Nanobody variants against an ABM domain-containing protein

The target was an ABM domain-containing protein from Actinomycetes.

Target sequence: MRYLAQAIHYPKPEHRDDLIAAMGRMRAASAAVDGLEEIGGFEDADAGRLVAISVWSSLEAFQAGMAQLGAAIADVPFDEWERQKGSMQVFPQVA

Starting nanobody sequence: EVQLVESGGGLVQAGGSLRLFCAASGFTFSDSIMSWLRQAPGKRREWVALITSSGIKKYADSVKDRFTISRDNAKNTVSLQMNSLKPEDTAIYFCARTSEEEISRSYQNFDYWGQGTQVTVSS

Every structure and every effect on binding described here came from a computational prediction of the interface, and none was measured.

The first mutant, Asn109 to Pro in the nanobody's CDR3, showed far poorer predicted binding than the starting design. Asn109 had only grazed target Met66, and the proline mutant could not be placed reliably on the target. So slight a contact did not explain the loss, though proline may have restricted the shape of the loop.

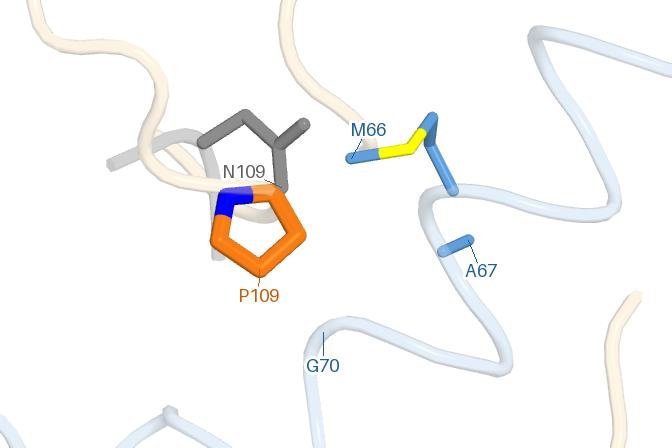
Asn109 to Pro, with the old side chain in gray, the new one in orange, and target Met66, Ala67 and Gly70 in blue. Here and below, any dashes link polar atoms that lie close in one sampled model; the text follows the consensus of the predictions, so the two can differ.

For Tyr107 to Trp, also in CDR3, the computed strength of binding shrank sharply. The tyrosine had lain against target His9, Phe78, Glu82, Gly86 and Ser87, hydrogen bonding to Glu82 and the Gly86 backbone. No dependable complex emerged with tryptophan, which is bulkier and lacks the hydroxyl that probably anchored the ring.

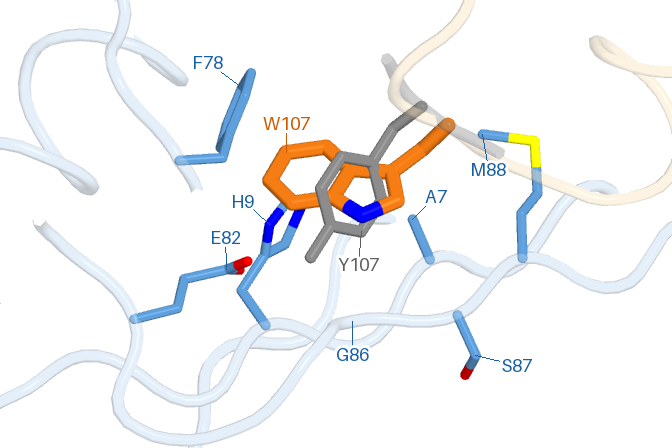
Tyr107 to Trp among target residues including His9, Phe78, Glu82 and Gly86.

Under Arg105 to Lys in CDR3, the modelled interface became stronger, and this mutant became the running best. Both side chains are positively charged and both merely brushed target Met88, so their direct contacts did not account for the gain.

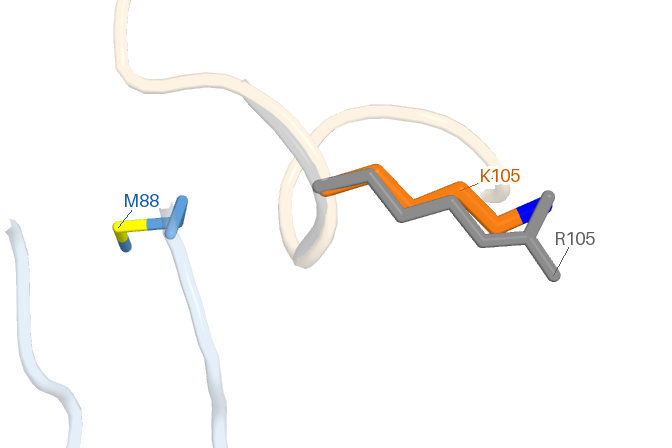
Arg105 to Lys beside target Met88.

The Thr98 to Tyr mutant showed much poorer predicted binding than the new running best. Either residue at this CDR3 position rested on target Ala67. Binder Trp47 and Glu100 gained contact with target Ala71 and Gln63, respectively, but binder Asn109 lost a hydrogen bond to the target's Met66 backbone. The large ring may have shifted the loop against the target helix.

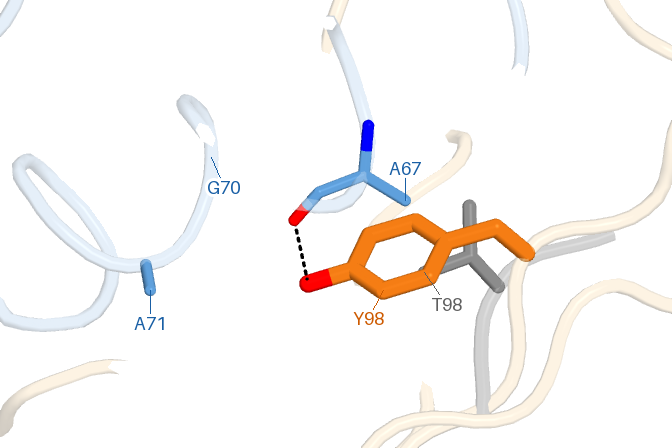
Thr98 to Tyr with target Ala67, Gly70 and Ala71.

For Phe110 to Tyr in CDR3, the predicted strength of binding grew, and the mutation joined Lys105 in the running best. Phenylalanine had lain on target Gly70. Tyrosine also reached target Ala67, Ala71 and Ala74, and hydrogen bonded to the backbone of Ala67 and Ala71. Small residues leave a helix backbone accessible, which probably suited the added hydroxyl. Elsewhere, binder Glu100 met target Gln63, while binder Ile103 left target Ala67.

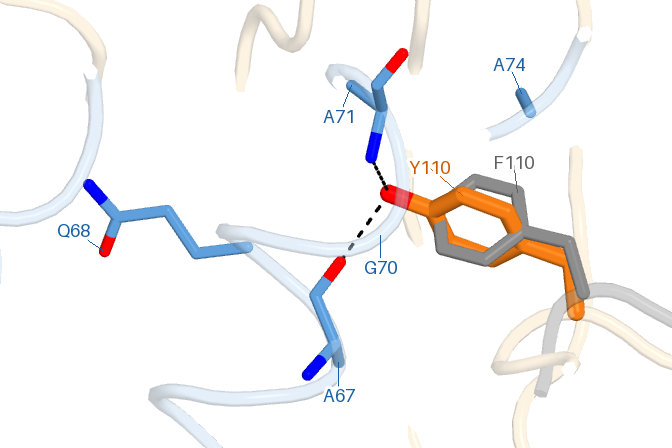
Phe110 to Tyr with target Ala67, Gly70, Ala71 and Ala74.

Under Lys58 to Asn in CDR2, the interface was predicted to become far weaker. Lys58 had formed a salt bridge with Asp34 in a target loop, and the mutant had no convincing bound arrangement. The shorter, neutral asparagine presumably could not replace that charge pairing.

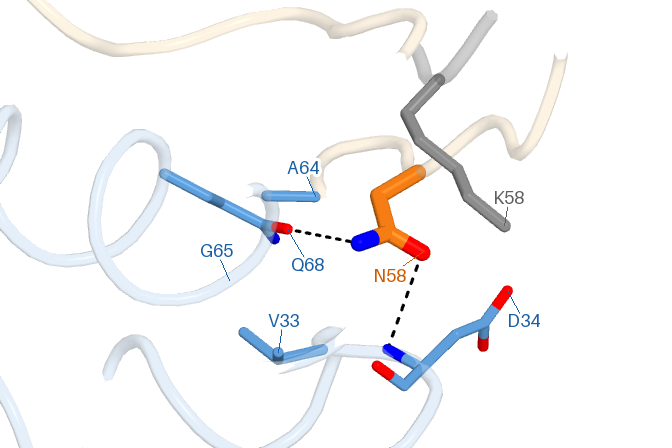
Lys58 to Asn near target Val33, Asp34, Ala64 and Gln68.

The Ser104 to Leu mutant showed essentially unchanged predicted binding and was not carried forward. This CDR3 serine had touched target Phe62 and Val90, whereas leucine touched Leu59 and Phe62. Trading one hydrophobic neighbour for another apparently brought no net benefit.

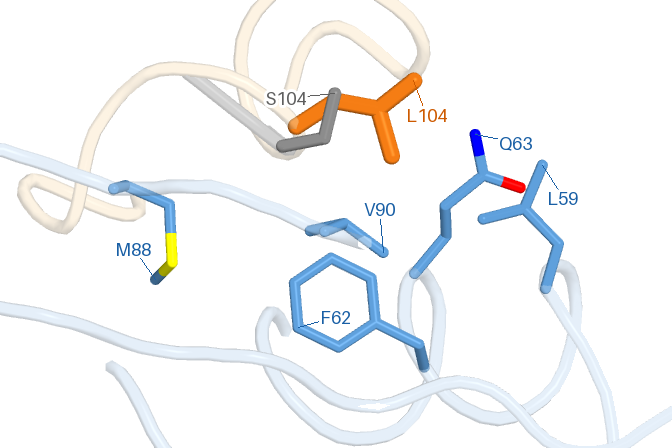
Ser104 to Leu with target Leu59, Phe62 and Val90.

For Glu100 to Gln in CDR3, computed binding strength fell steeply. Glu100 had leaned on target Gln63 and hydrogen bonded to it through its own backbone, but glutamine kept no consistent contact. Binder Thr98 also lost target Ala67, and binder Ser104 lost target Phe62 and Val90. The glutamate had no salt bridge to the target, so its charge may instead have helped to shape the loop.

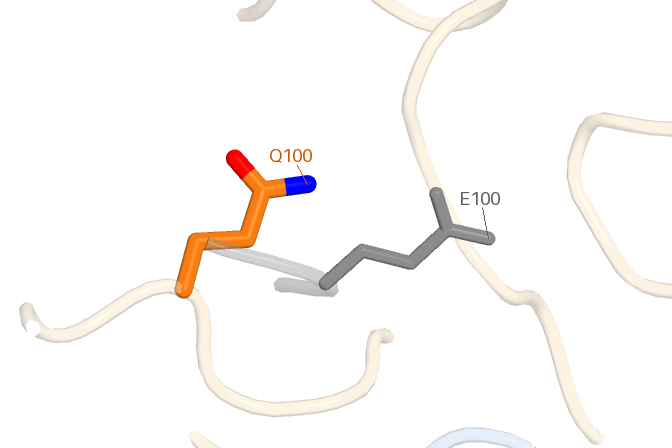
Glu100 to Gln, with the old binder laid onto the new pose and no target residue near enough to draw.

Under Ile103 to Phe, the modelled interface became much weaker. This CDR3 isoleucine had fitted against Gln63 and Met66 on the target helix. The mutant's position on the target was uncertain, but the rigid aromatic ring may have been too large for the space.

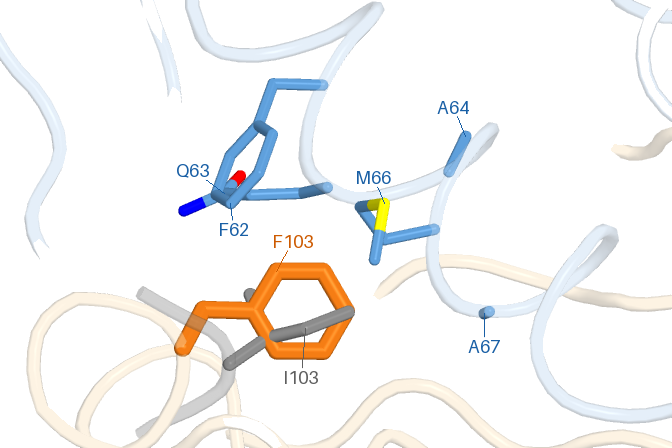
Ile103 to Phe with target Phe62, Gln63, Met66 and Ala67.

The Tyr107 to Leu mutant showed far poorer computed binding. Leucine retained the tyrosine's contacts with target Ala7 and His9 and added Met88, but it gave up Phe78, Glu82, Gly86 and Ser87, along with the hydrogen bonds. Hydrophobicity alone seemed insufficient in this partly polar site.

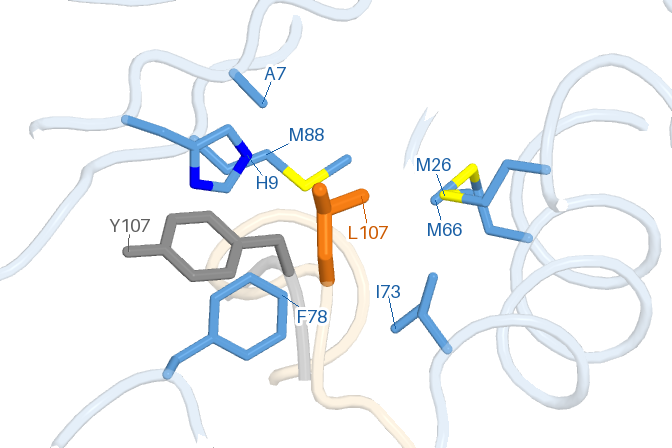
Tyr107 to Leu with target Ala7, His9, Phe78 and Met88.

For Ile33 to Tyr in CDR1, the expected strength of binding shrank greatly. Isoleucine had sat against target Gln63 and Ala67, and the mutant yielded no trustworthy model of the complex. The helix probably lay too close to accommodate a long aromatic side chain.

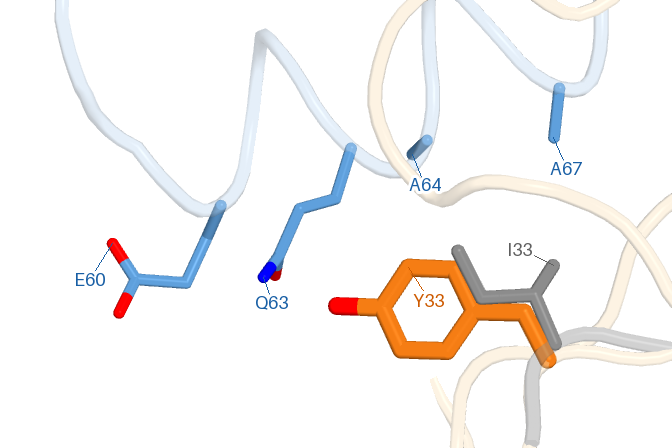
Ile33 to Tyr, with the mutant laid onto the earlier design's pose beside target Glu60, Gln63, Ala64 and Ala67.

Under Tyr107 to Phe, the predicted interface became weaker. The ring still met target His9, Gly86 and Ser87 and picked up Met88, but it lost Ala7, Phe78, Glu82 and the hydrogen bonds. Binder Asn109 also stopped packing against target Met66. The penalty was milder than with leucine or tryptophan, suggesting that both the size of the ring and its hydroxyl mattered.

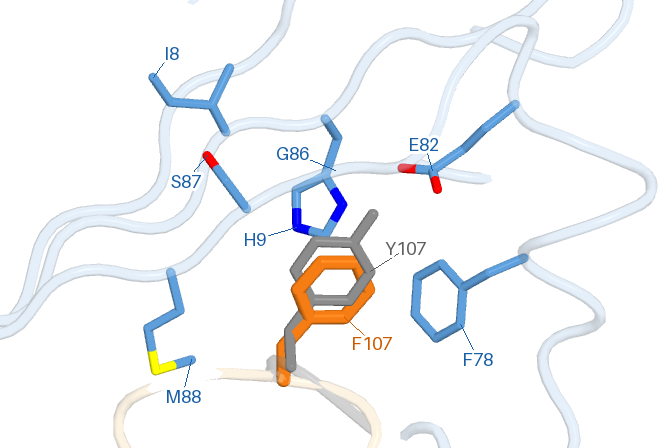
Tyr107 to Phe with target His9, Phe78, Glu82, Gly86 and Met88.

The Ser35 to Phe mutant in CDR1 showed much poorer predicted binding. Serine had scarcely reached target Ala67, whereas phenylalanine pressed against it, as binder Ile103 now did. However, binder Thr98 lost that same alanine, binder Glu100 lost its backbone hydrogen bond to target Gln63, and binder Ser104 left target Phe62. The added bulk appeared to displace CDR3.

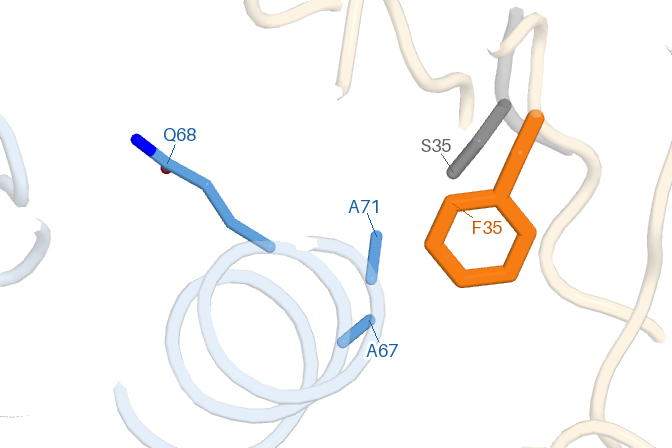
Ser35 to Phe with target Ala67, Gln68 and Ala71.

For Asn109 to Pro, now made alongside Lys105 and Tyr110, the computed strength of binding grew, and this mutant became the running best. Proline gave up the asparagine's hydrogen bond to the target's Met66 backbone, kept its packing with Met66 and Gly70, and added Ile73. Binder Ile103 gained target Phe62 as binder Ser104 lost it, and binder Tyr110 no longer packed against target Ala71. The same mutation had fared very badly in the starting design. Lys105, Tyr110 or both may have seated the loop where a rigid, nonpolar ring could fit the helix.

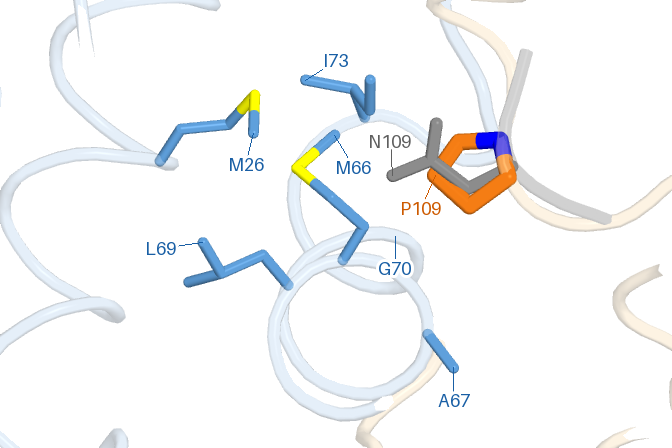
Asn109 to Pro with target Met66, Gly70 and Ile73.

Under Lys105 to Met, the modelled interface became far weaker. Lysine had only skimmed target Met88, while methionine settled on target Phe62. Binder Ile103 lost target Phe62 and Met66, and binder Tyr107 lost its packing against target Glu82. The uncharged, hydrophobic side chain may have competed with Ile103 for the same surface.

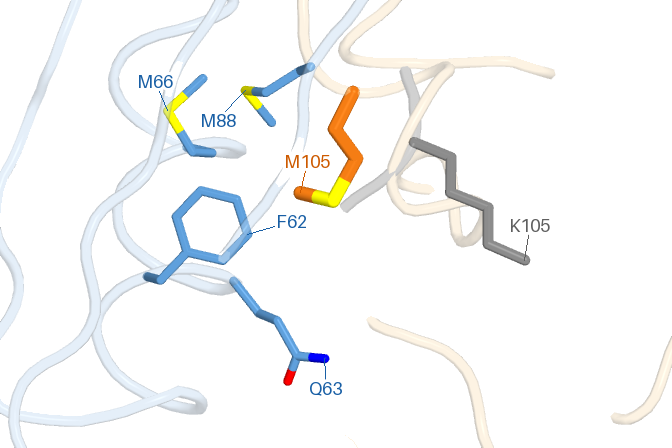
Lys105 to Met, with the old binder laid onto the new pose near target Phe62, Gln63, Met66 and Met88.

The Ile103 to Glu mutant showed far poorer predicted binding. Isoleucine had covered target Phe62, Gln63 and Met66, but glutamate found no lasting partner. Binder Glu100 lost its hold on target Gln63, and binder Ser104 lost target Val90. A new hydrogen bond from binder Ser54 to target Glu60 did not compensate, nor did extra packing by binder Tyr107 and Tyr110. A charge was probably costly to bury on this largely nonpolar patch.

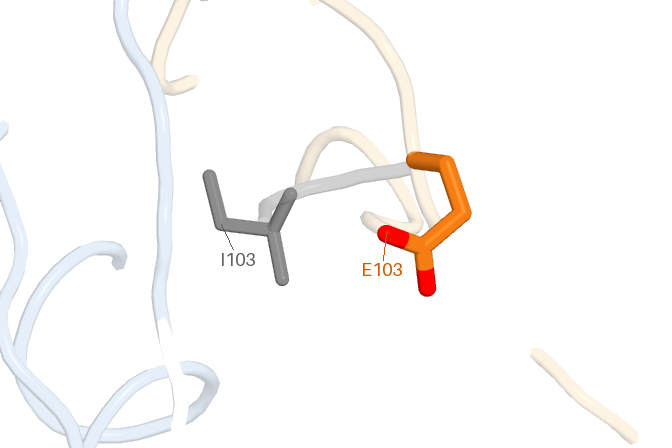
Ile103 to Glu, with the old binder laid onto the new pose and no target residue close enough to show.

For Ile33 to Trp, computed binding strength dropped sharply. Tryptophan kept the isoleucine's contact with target Gln63 and added Ala64. Binder Lys58 also reached that alanine, and binder Gln108 gained a hydrogen bond to the target's Val76 backbone. Against this, binder Leu50 left target Gln68, binder Ser104 left target Val90, and binder Glu100 lost its backbone hydrogen bond to target Gln63. As with tyrosine here, a large ring seemed to disturb the wider fit.

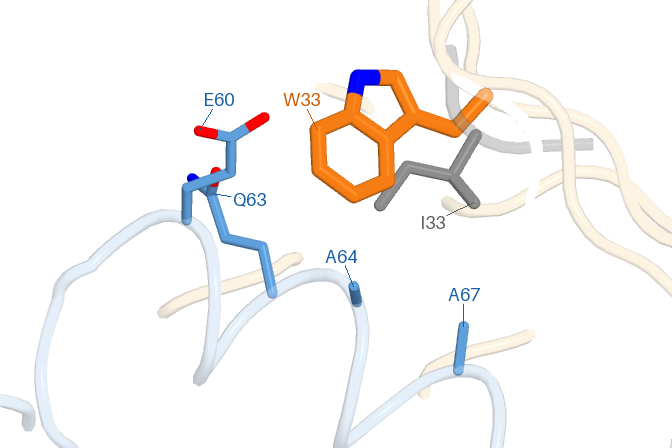
Ile33 to Trp with target Glu60, Gln63, Ala64 and Ala67.

The best design overall carried Arg105 to Lys, Asn109 to Pro and Phe110 to Tyr. It was predicted to bind far better than the start, with a confidently modelled interface.

Final nanobody sequence: EVQLVESGGGLVQAGGSLRLFCAASGFTFSDSIMSWLRQAPGKRREWVALITSSGIKKYADSVKDRFTISRDNAKNTVSLQMNSLKPEDTAIYFCARTSEEEISKSYQPYDYWGQGTQVTVSS

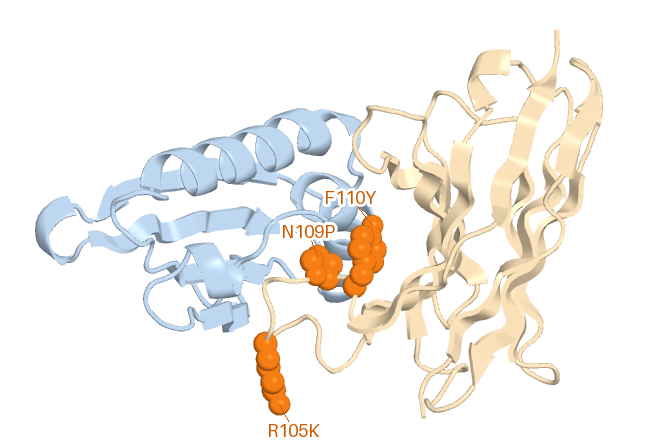
The whole final complex, with the target in pale blue, the binder in pale orange and the side chains that differ from the start as orange spheres.

The predictions favored a binder whose CDR3 fitted closely along the target's helical surface from Phe62 to Ile73. That meant a medium-sized aliphatic residue at binder position 103, tyrosine at 110 to hydrogen bond to the helix backbone, and proline at 109, which helped with Lys105 and Tyr110 already present. Binder position 107 called for tyrosine, whose ring and hydroxyl suited the site around target His9, Phe78, Glu82 and Gly86. Glutamate was preferred at binder position 100, and lysine at 105 despite its slight contact. Outside CDR3, the predictions favored keeping binder Lys58 paired with target Asp34. Framework Arg44 of the binder formed a salt bridge with target Asp75, but its contribution was not tested.

The changes to avoid, by these predictions, were aromatic bulk at binder positions 33, 35, 98 and 103, a negative charge at 103, and removal of the charge at 58, 100 or 105. Position 104 tolerated leucine without benefit. New contacts from a larger side chain generally did not pay when they came with the loss of the existing CDR3 fit.